# Designing a minibinder for a Sel1 repeat protein

The target is a Sel1 repeat family protein from Corallococcus aberystwythensis.

Target sequence: MEKAWTIEEKRPDDRKALFEAYFTAARLGKMEAMTNVGLHYLYGDGVRRDPKRSRMWTEKASGLGDDVAAFNLGLAYELGKGVRKSLKKANAYYETSAKGGYAEAQLALGYNYSNGVGLVPDPMRAFGWFRLAAKQGHASASFNLGLMFEKGDGVPKSKARAMRHFRDAAALGHAKATRRMRKLEKA

Starting binder: MITKEQIIEAIKEKLKETNNIEEINSFAAELLKIKEEESEEDDIFEASPPQQVGKLILEAIFSL

Predicted complex (target, then binder):
Amino acid sequence: MEKAWTIEEKRPDDRKALFEAYFTAARLGKMEAMTNVGLHYLYGDGVRRDPKRSRMWTEKASGLGDDVAAFNLGLAYELGKGVRKSLKKANAYYETSAKGGYAEAQLALGYNYSNGVGLVPDPMRAFGWFRLAAKQGHASASFNLGLMFEKGDGVPKSKARAMRHFRDAAALGHAKATRRMRKLEKA
Amino acid sequence: MITKEQIIEAIKEKLKETNNIEEINSFAAELLKIKEEESEEDDIFEASPPQQVGKLILEAIFSL
Repeated sequence: MEKAWTIEEKRPDDRKALFEAYFTAARLGKMEAMTNVGLHYLYGDGVRRDPKRSRMWTEKASGLGDDVAAFNLGLAYELGKGVRKSLKKANAYYETSAKGGYAEAQLALGYNYSNGVGLVPDPMRAFGWFRLAAKQGHASASFNLGLMFEKGDGVPKSKARAMRHFRDAAALGHAKATRRMRKLEKA
Repeated sequence: MITKEQIIEAIKEKLKETNNIEEINSFAAELLKIKEEESEEDDIFEASPPQQVGKLILEAIFSL
């Protein structure tokens, strides 16, 4: 059996070395590295967990236009991870990220508009965000568009358009879209 | 043959044991896939995978 310091050195040093590489790059102004430093502080991965420093670095990256960092802040506020939960702040960060073109944020904001998560429900805005995410090949967004056309939610009801969007989602591997197509065809 | 419930519990235990971001994301994605395969709900809007994953991680860690 190797000595405790050898095991400890190998495990912490591997993750610590990764963190230190990101930290060095982040100090040199690399936005993606700042976002990664934020995640490492949030989880205590290779560094002592520090939610305040996580937020500081992630906010810096978001302020420089890193849409993944903005999305990560949105998630943190929605879930109360390392910050006090705030759906208002979550949706503000999701919107920043979604306007930057990040498909996951577009889907998240669309979902929150559809279900009134920290927002007044707005199916037309939800449709707009889902459409943008679907154009980027996001299977869940295509599935959600299919549901919107099937129900006439925010758009005129259309079985034909619903089927097309479900087919797009199914082509991307979305199992529920395949089942939904079958159910809709039985009419 | 091991059950999906046994697989889910094993993944939850692994999520409690690691702070490695790559491992967390991998285990949470596996858990999400299992939950989606079990779900009969095919007429409800889907949240983004990271929203769903974050919720699953919190549930796994806090047992609620």

All structures and binding effects here are inferred by computation, not observed in experiments.

## The third helix and the long loop

Is predicted binding preserved in the L58R mutant?

Result: Yes, essentially preserved. Leu58, on the binder's third helix, lies against the target's Leu79. Arginine instead hydrogen-bonds to that residue's backbone, while binder Gln51 loses touch with target Leu75. The polar contact may offset the lost packing. The starting binder remains the reference, the best design so far and the basis for the next mutant.

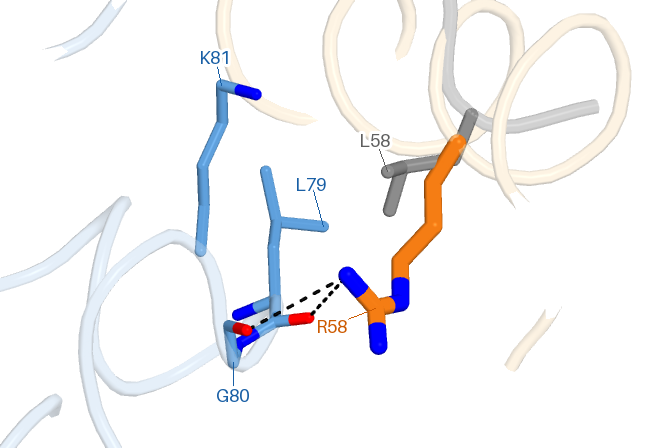
L58R near target Leu79, Gly80 and Lys81, with the old side chain in gray, the new one in orange and target residues in blue. Here and below, any dashes link polar atoms that lie close in one sampled model; the description keeps to bonds found in a majority of the models.

Consider A47V. Does it raise, lower or preserve predicted binding?

Result: It lowers it. Ala47, in the long loop between the binder's second and third helices, rests on target Tyr111. Valine hardly reaches the ring, and neighbouring binder Ser48 comes away from target Ala108. The branched side chain probably keeps the loop from settling, so alanine stays.

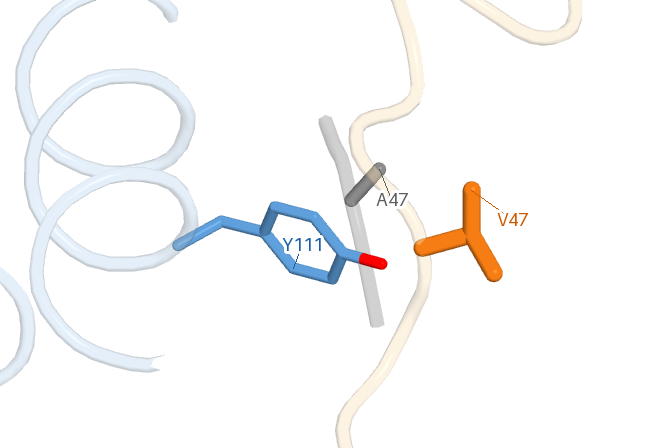
A47V beside target Tyr111.

Does I44E/E46Q/K55L improve predicted binding?

Result: No, it makes it worse, and the reference stands. In the loop, binder Glu46 hydrogen-bonds to target Ser140 and His174 and forms a salt bridge with Lys176. Neutral glutamine gives these up, though it still leans on Phe143 and His174. Position 44 only grazes the target with either side chain, while Leu55, on the third helix, gains packing against target Leu79. The lost polar contacts may contribute, but the effects cannot be separated.

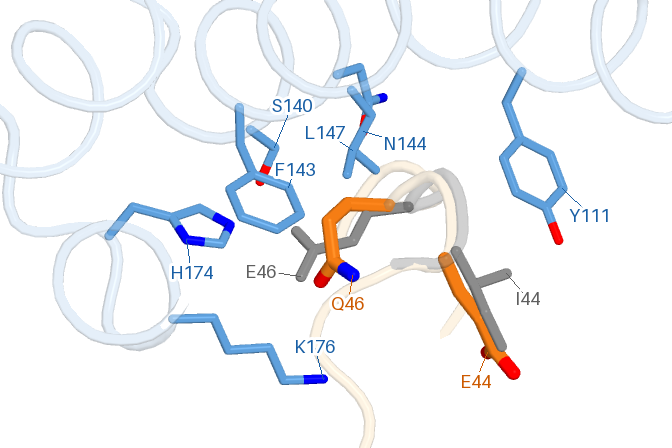
E46Q and I44E among target Ser140, Phe143, Leu147, His174 and Lys176.

## The second and third helices

Is N25E/I44K/K55R tolerated without loss of predicted affinity?

Result: Yes, and predicted affinity even improves greatly. On the binder's second helix, Asn25 has no steady partner, whereas glutamate hydrogen-bonds to target Tyr43. Lys55 only brushes target Leu79, but arginine lies against it and forms a salt bridge with Glu78. Lys44 stays at the fringe. Elsewhere, binder Glu36 pairs with target Lys176, and binder Ser48 hydrogen-bonds to target Glu104. No substitution can be credited alone, and all three enter the new reference.

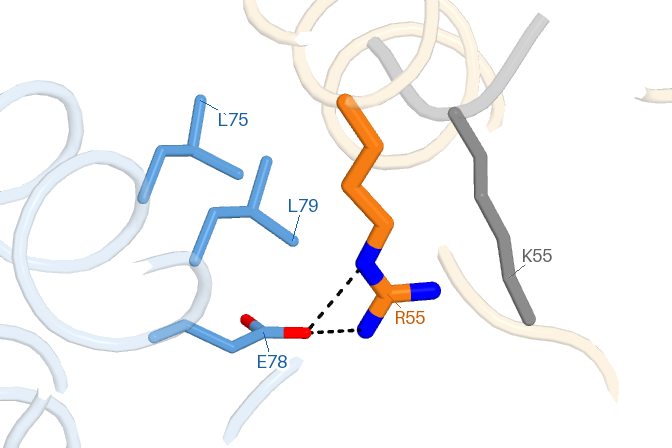
K55R beside target Leu75, Glu78 and Leu79.

Is predicted binding preserved in the Q51R mutant?

Result: Yes, with little change. Gln51, early in the binder's third helix, touches target Phe71, Leu75 and Ala108 and hydrogen-bonds to Glu78 and Tyr94. Arginine keeps the packing, makes a salt bridge with Glu78 and swaps Tyr94 for Asn112. Either long polar side chain seems to fit, and the reference keeps glutamine.

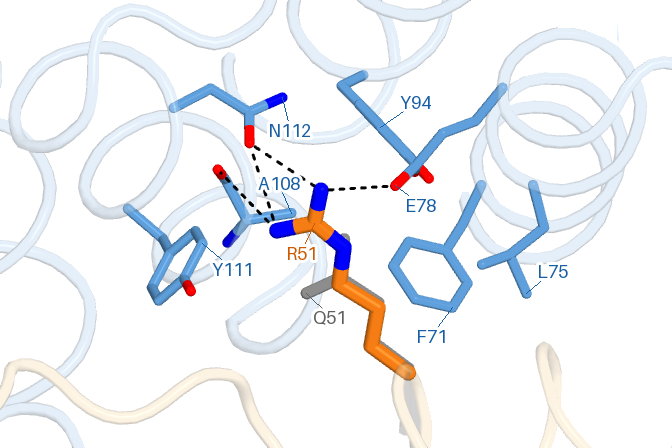
Q51R among target Phe71, Leu75, Glu78, Tyr94 and Asn112.

Consider I61W. Does predicted binding rise, fall or hold?

Result: It falls sharply. Ile61, late in the binder's third helix, nestles against target Leu42, Tyr43 and Arg49. Tryptophan leaves Leu42 and Tyr43 and lies against Arg49 and Lys81. Binder Ile57 and Leu58 also lose their hold on Tyr43 and Leu42, respectively. The large ring probably pries the helix off this hydrophobic patch, and it is not kept.

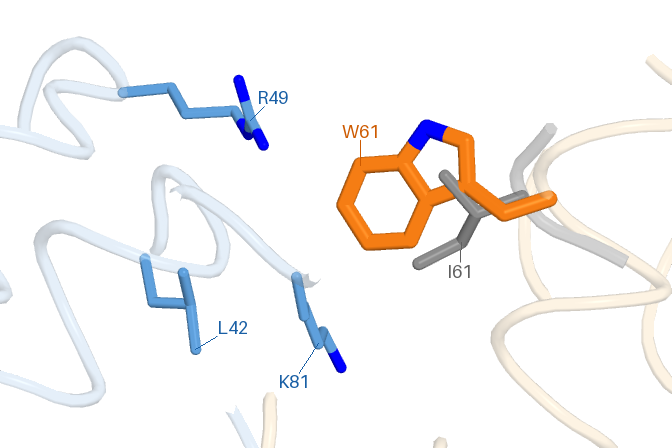
I61W near target Leu42, Arg49 and Lys81, with the old binder laid onto the new pose.

Does N20Y/I21M/E46Q improve predicted binding?

Result: No, it weakens it, so the reference is unchanged. Just before the binder's second helix, Tyr20 packs against target Arg15, which asparagine only skims. Met21 reproduces the contacts of isoleucine. Gln46 again gives up the bonds to target Ser140, His174 and Lys176. E46Q is thus shared by two poorer mutants, which makes it a suspect, though it is not isolated in either.

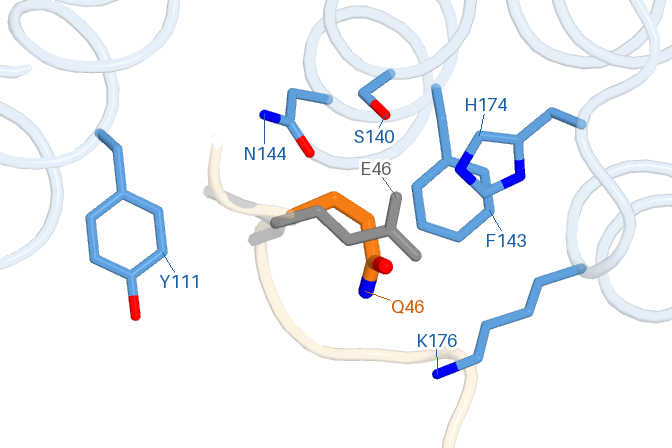
E46Q near target Ser140, Phe143, Asn144, His174 and Lys176.

Is R55L tolerated without loss of predicted affinity?

Result: Yes, and predicted affinity rises. Binder position 55 trades its salt bridge with target Glu78 and its contact with Leu79 for packing against Leu75 and Glu78. A few other contacts go, including the hydrogen bond from binder Gln51 to target Tyr94. Covering this partly hydrophobic surface may be worth more than an ion pair that competes with water. The gain also suggests that leucine was not what hurt I44E/E46Q/K55L. This mutant becomes the reference.

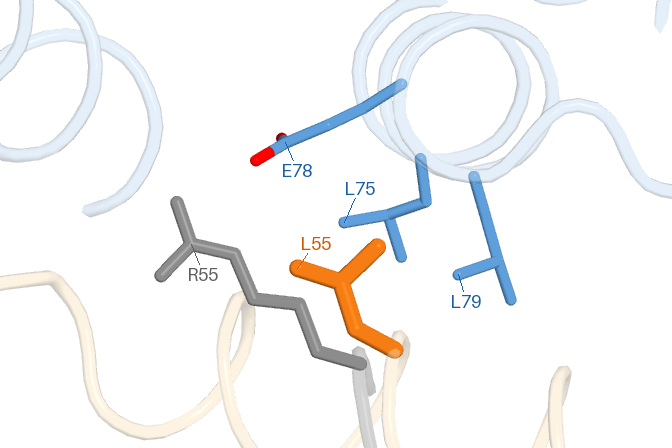
R55L beside target Leu75, Glu78 and Leu79.

Is predicted binding preserved in the E22K mutant?

Result: Yes, essentially preserved. Glu22, on the binder's second helix, forms a salt bridge with target Arg15 but also sits near the like charge of Asp45. Lysine gives up both and touches Glu8, while binder Glu25 loses its bond to target Tyr43. Lost attraction and relieved repulsion may roughly cancel. Glu22 stays.

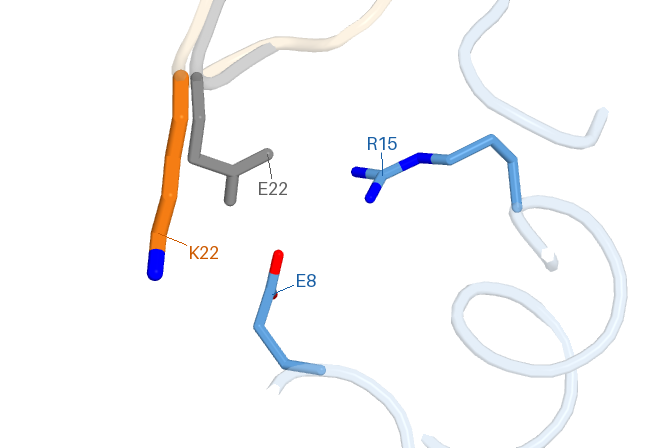
E22K near target Glu8 and Arg15.

Consider I21V. Does it raise, lower or preserve predicted binding?

Result: It preserves it. At the start of the binder's second helix, valine meets target Leu39, His40, Tyr43 and Asp45 just as isoleucine does, and keeps the backbone hydrogen bond to Asp45. The site appears to accept a somewhat smaller hydrophobic side chain. The reference retains isoleucine.

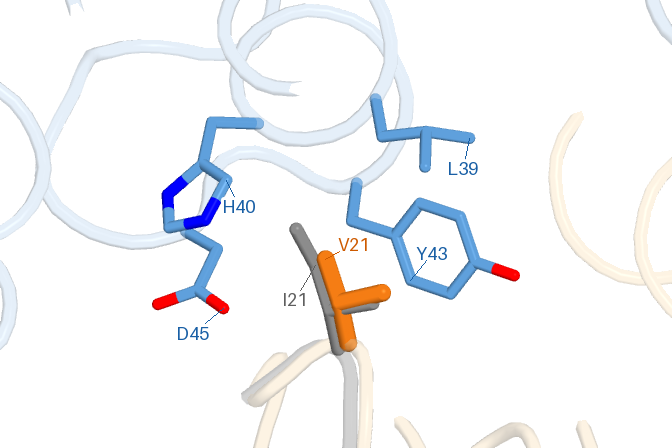
I21V among target Leu39, His40, Tyr43 and Asp45.

## The long loop and the helix ends

Does I8T/E46M/A47P improve predicted binding?

Result: No, it is roughly neutral and is not carried forward. Position 8, on the binder's first helix, has no steady target contact either way. Met46 loses the hydrogen bonds to target Ser140 and His174 but keeps the contact with Phe143 and the backbone bond to Asn144. Pro47 rests on target Tyr111 as alanine does. The side-chain bonds of Glu46 therefore look dispensable in this combination, so their loss may not fully explain the E46Q mutants.

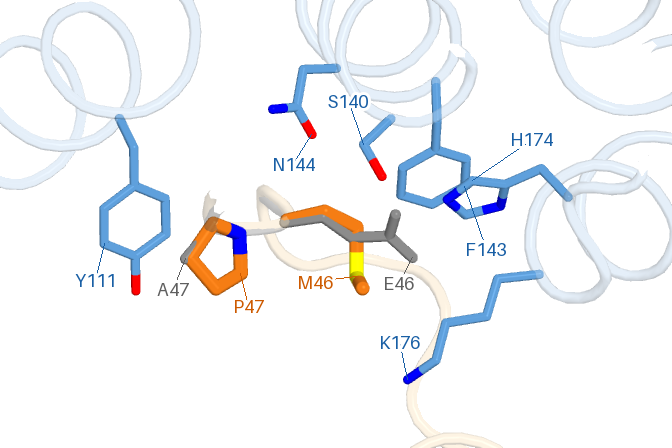
E46M and A47P near target Tyr111, Ser140, Phe143, Asn144 and His174.

Is N19K/F45L/S48Q tolerated without loss of predicted affinity?

Result: No, predicted affinity drops steeply, and the reference stands. Binder Phe45 fills a pocket lined by target Tyr111, Ser114, Phe130, Asn144, Leu147 and Met148. The smaller leucine no longer reaches Ser114 or Met148. Lys19, ahead of the second helix, loses asparagine's hydrogen bond to the backbone of target Gly44. Gln48 bonds to target His138, whereas serine bonds to Glu104. An underfilled pocket is a plausible cause, but any of the three could contribute.

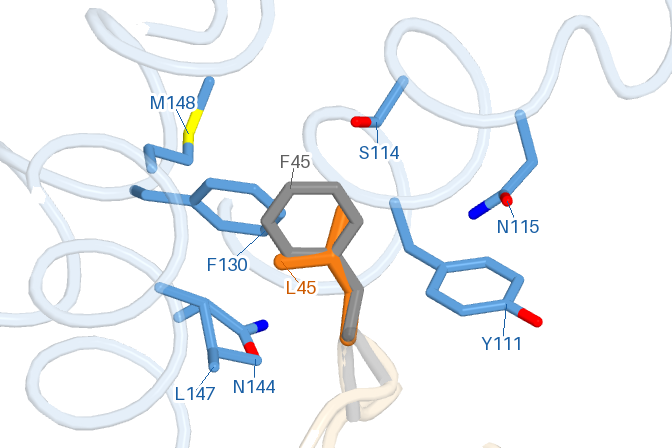
F45L among target Tyr111, Ser114, Phe130, Asn144, Leu147 and Met148.

Is predicted binding preserved in the E25L/F45Y/L55Q mutant?

Result: No, it is reduced, and the mutant is set aside. Binder Leu25 cannot make glutamate's hydrogen bond to target Tyr43. Tyr45 gains a bond to target Asp153 but loses contact with Phe130. Gln55 bonds to target Glu78 and touches Leu79, leaving Leu75. New polar contacts seem not to repay the losses, although the blame cannot be divided.

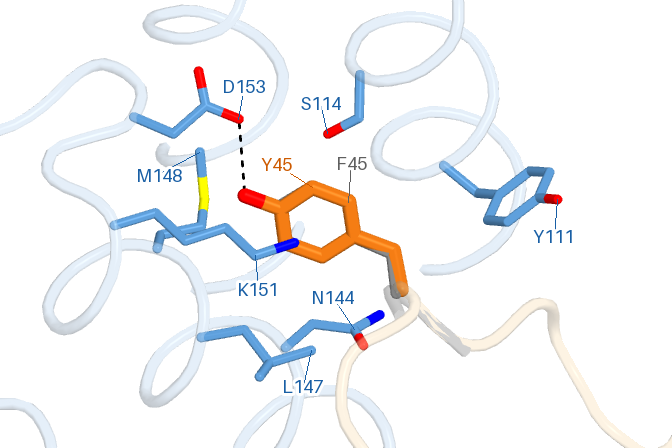
F45Y among target Tyr111, Ser114, Leu147, Met148 and Asp153.

Consider I24L/E46D/P50L. Does predicted binding rise, fall or hold?

Result: It holds. Binder Leu24 lies against target Tyr43 as isoleucine does. Asp46 keeps the hydrogen bonds to target Ser140 and His174 and pairs with Lys176, which loses its bonds to binder Glu36 and Glu41. Leu50, at the start of the third helix, adds contact with target Phe71 and a backbone bond to Glu104. Gains and losses appear to balance, and the reference stays.

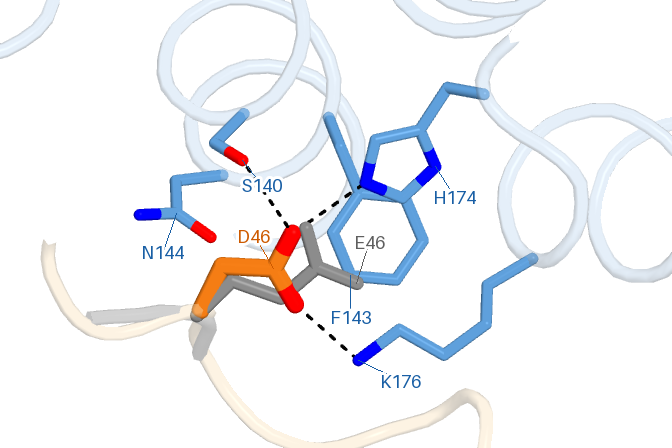
E46D near target Ser140, Phe143, Asn144, His174 and Lys176.

Does L64I improve predicted binding?

Result: No, it is about neutral. Neither side chain at the binder's C-terminus holds a steady contact with the target, which probably explains the indifference. Leucine stays.

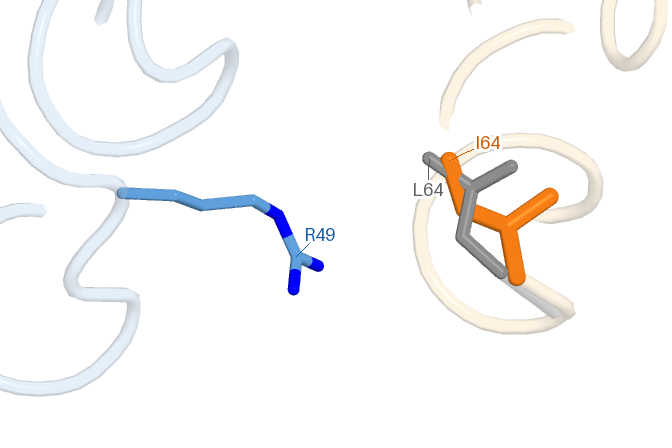
L64I with target Arg49.

## What the target wants

The best design is the R55L mutant, which differs from the start by N25E/I44K/K55L and is predicted to bind far better.

Final binder: MITKEQIIEAIKEKLKETNNIEEIESFAAELLKIKEEESEEDDKFEASPPQQVGLLILEAIFSL

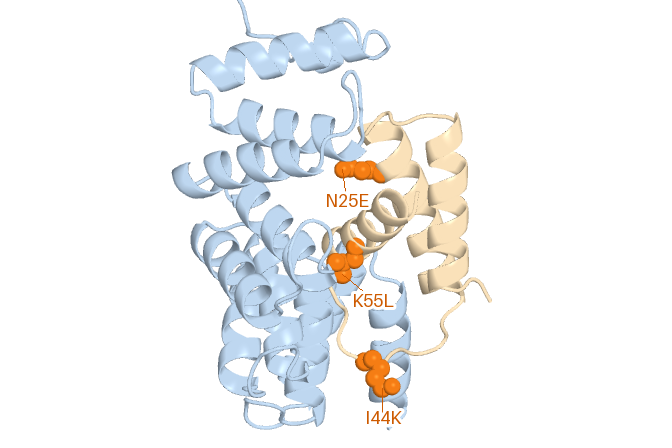
The final complex, with the target in pale blue, the binder in pale orange and side chains that differ from the start as orange spheres.

The predictions favor well-fitted hydrophobic side chains on the binder's helices. Ile21, Ile24, Ile57, Leu58, Ile61 and Phe62 cover the region around target Leu42 and Tyr43, with Glu25 adding a hydrogen bond. Position 21 also accepts valine. Beside target Leu75 and Glu78, leucine is preferred to arginine at binder position 55, while position 51 takes glutamine or arginine.

In the long loop, they favor keeping Phe45 in its pocket and a compact residue at 47 against target Tyr111. Position 46 accepts glutamate or, in the combinations tried, aspartate or methionine. Binder Glu36 and Asp42 complement target Lys176, Arg180 and Lys183, though neither is tested by substitution.

The clearest things to avoid are tryptophan at binder position 61 and valine at 47. Leucine or tyrosine at 45 and glutamine at 46 also warrant caution, since they appear only in combinations with weaker predicted binding.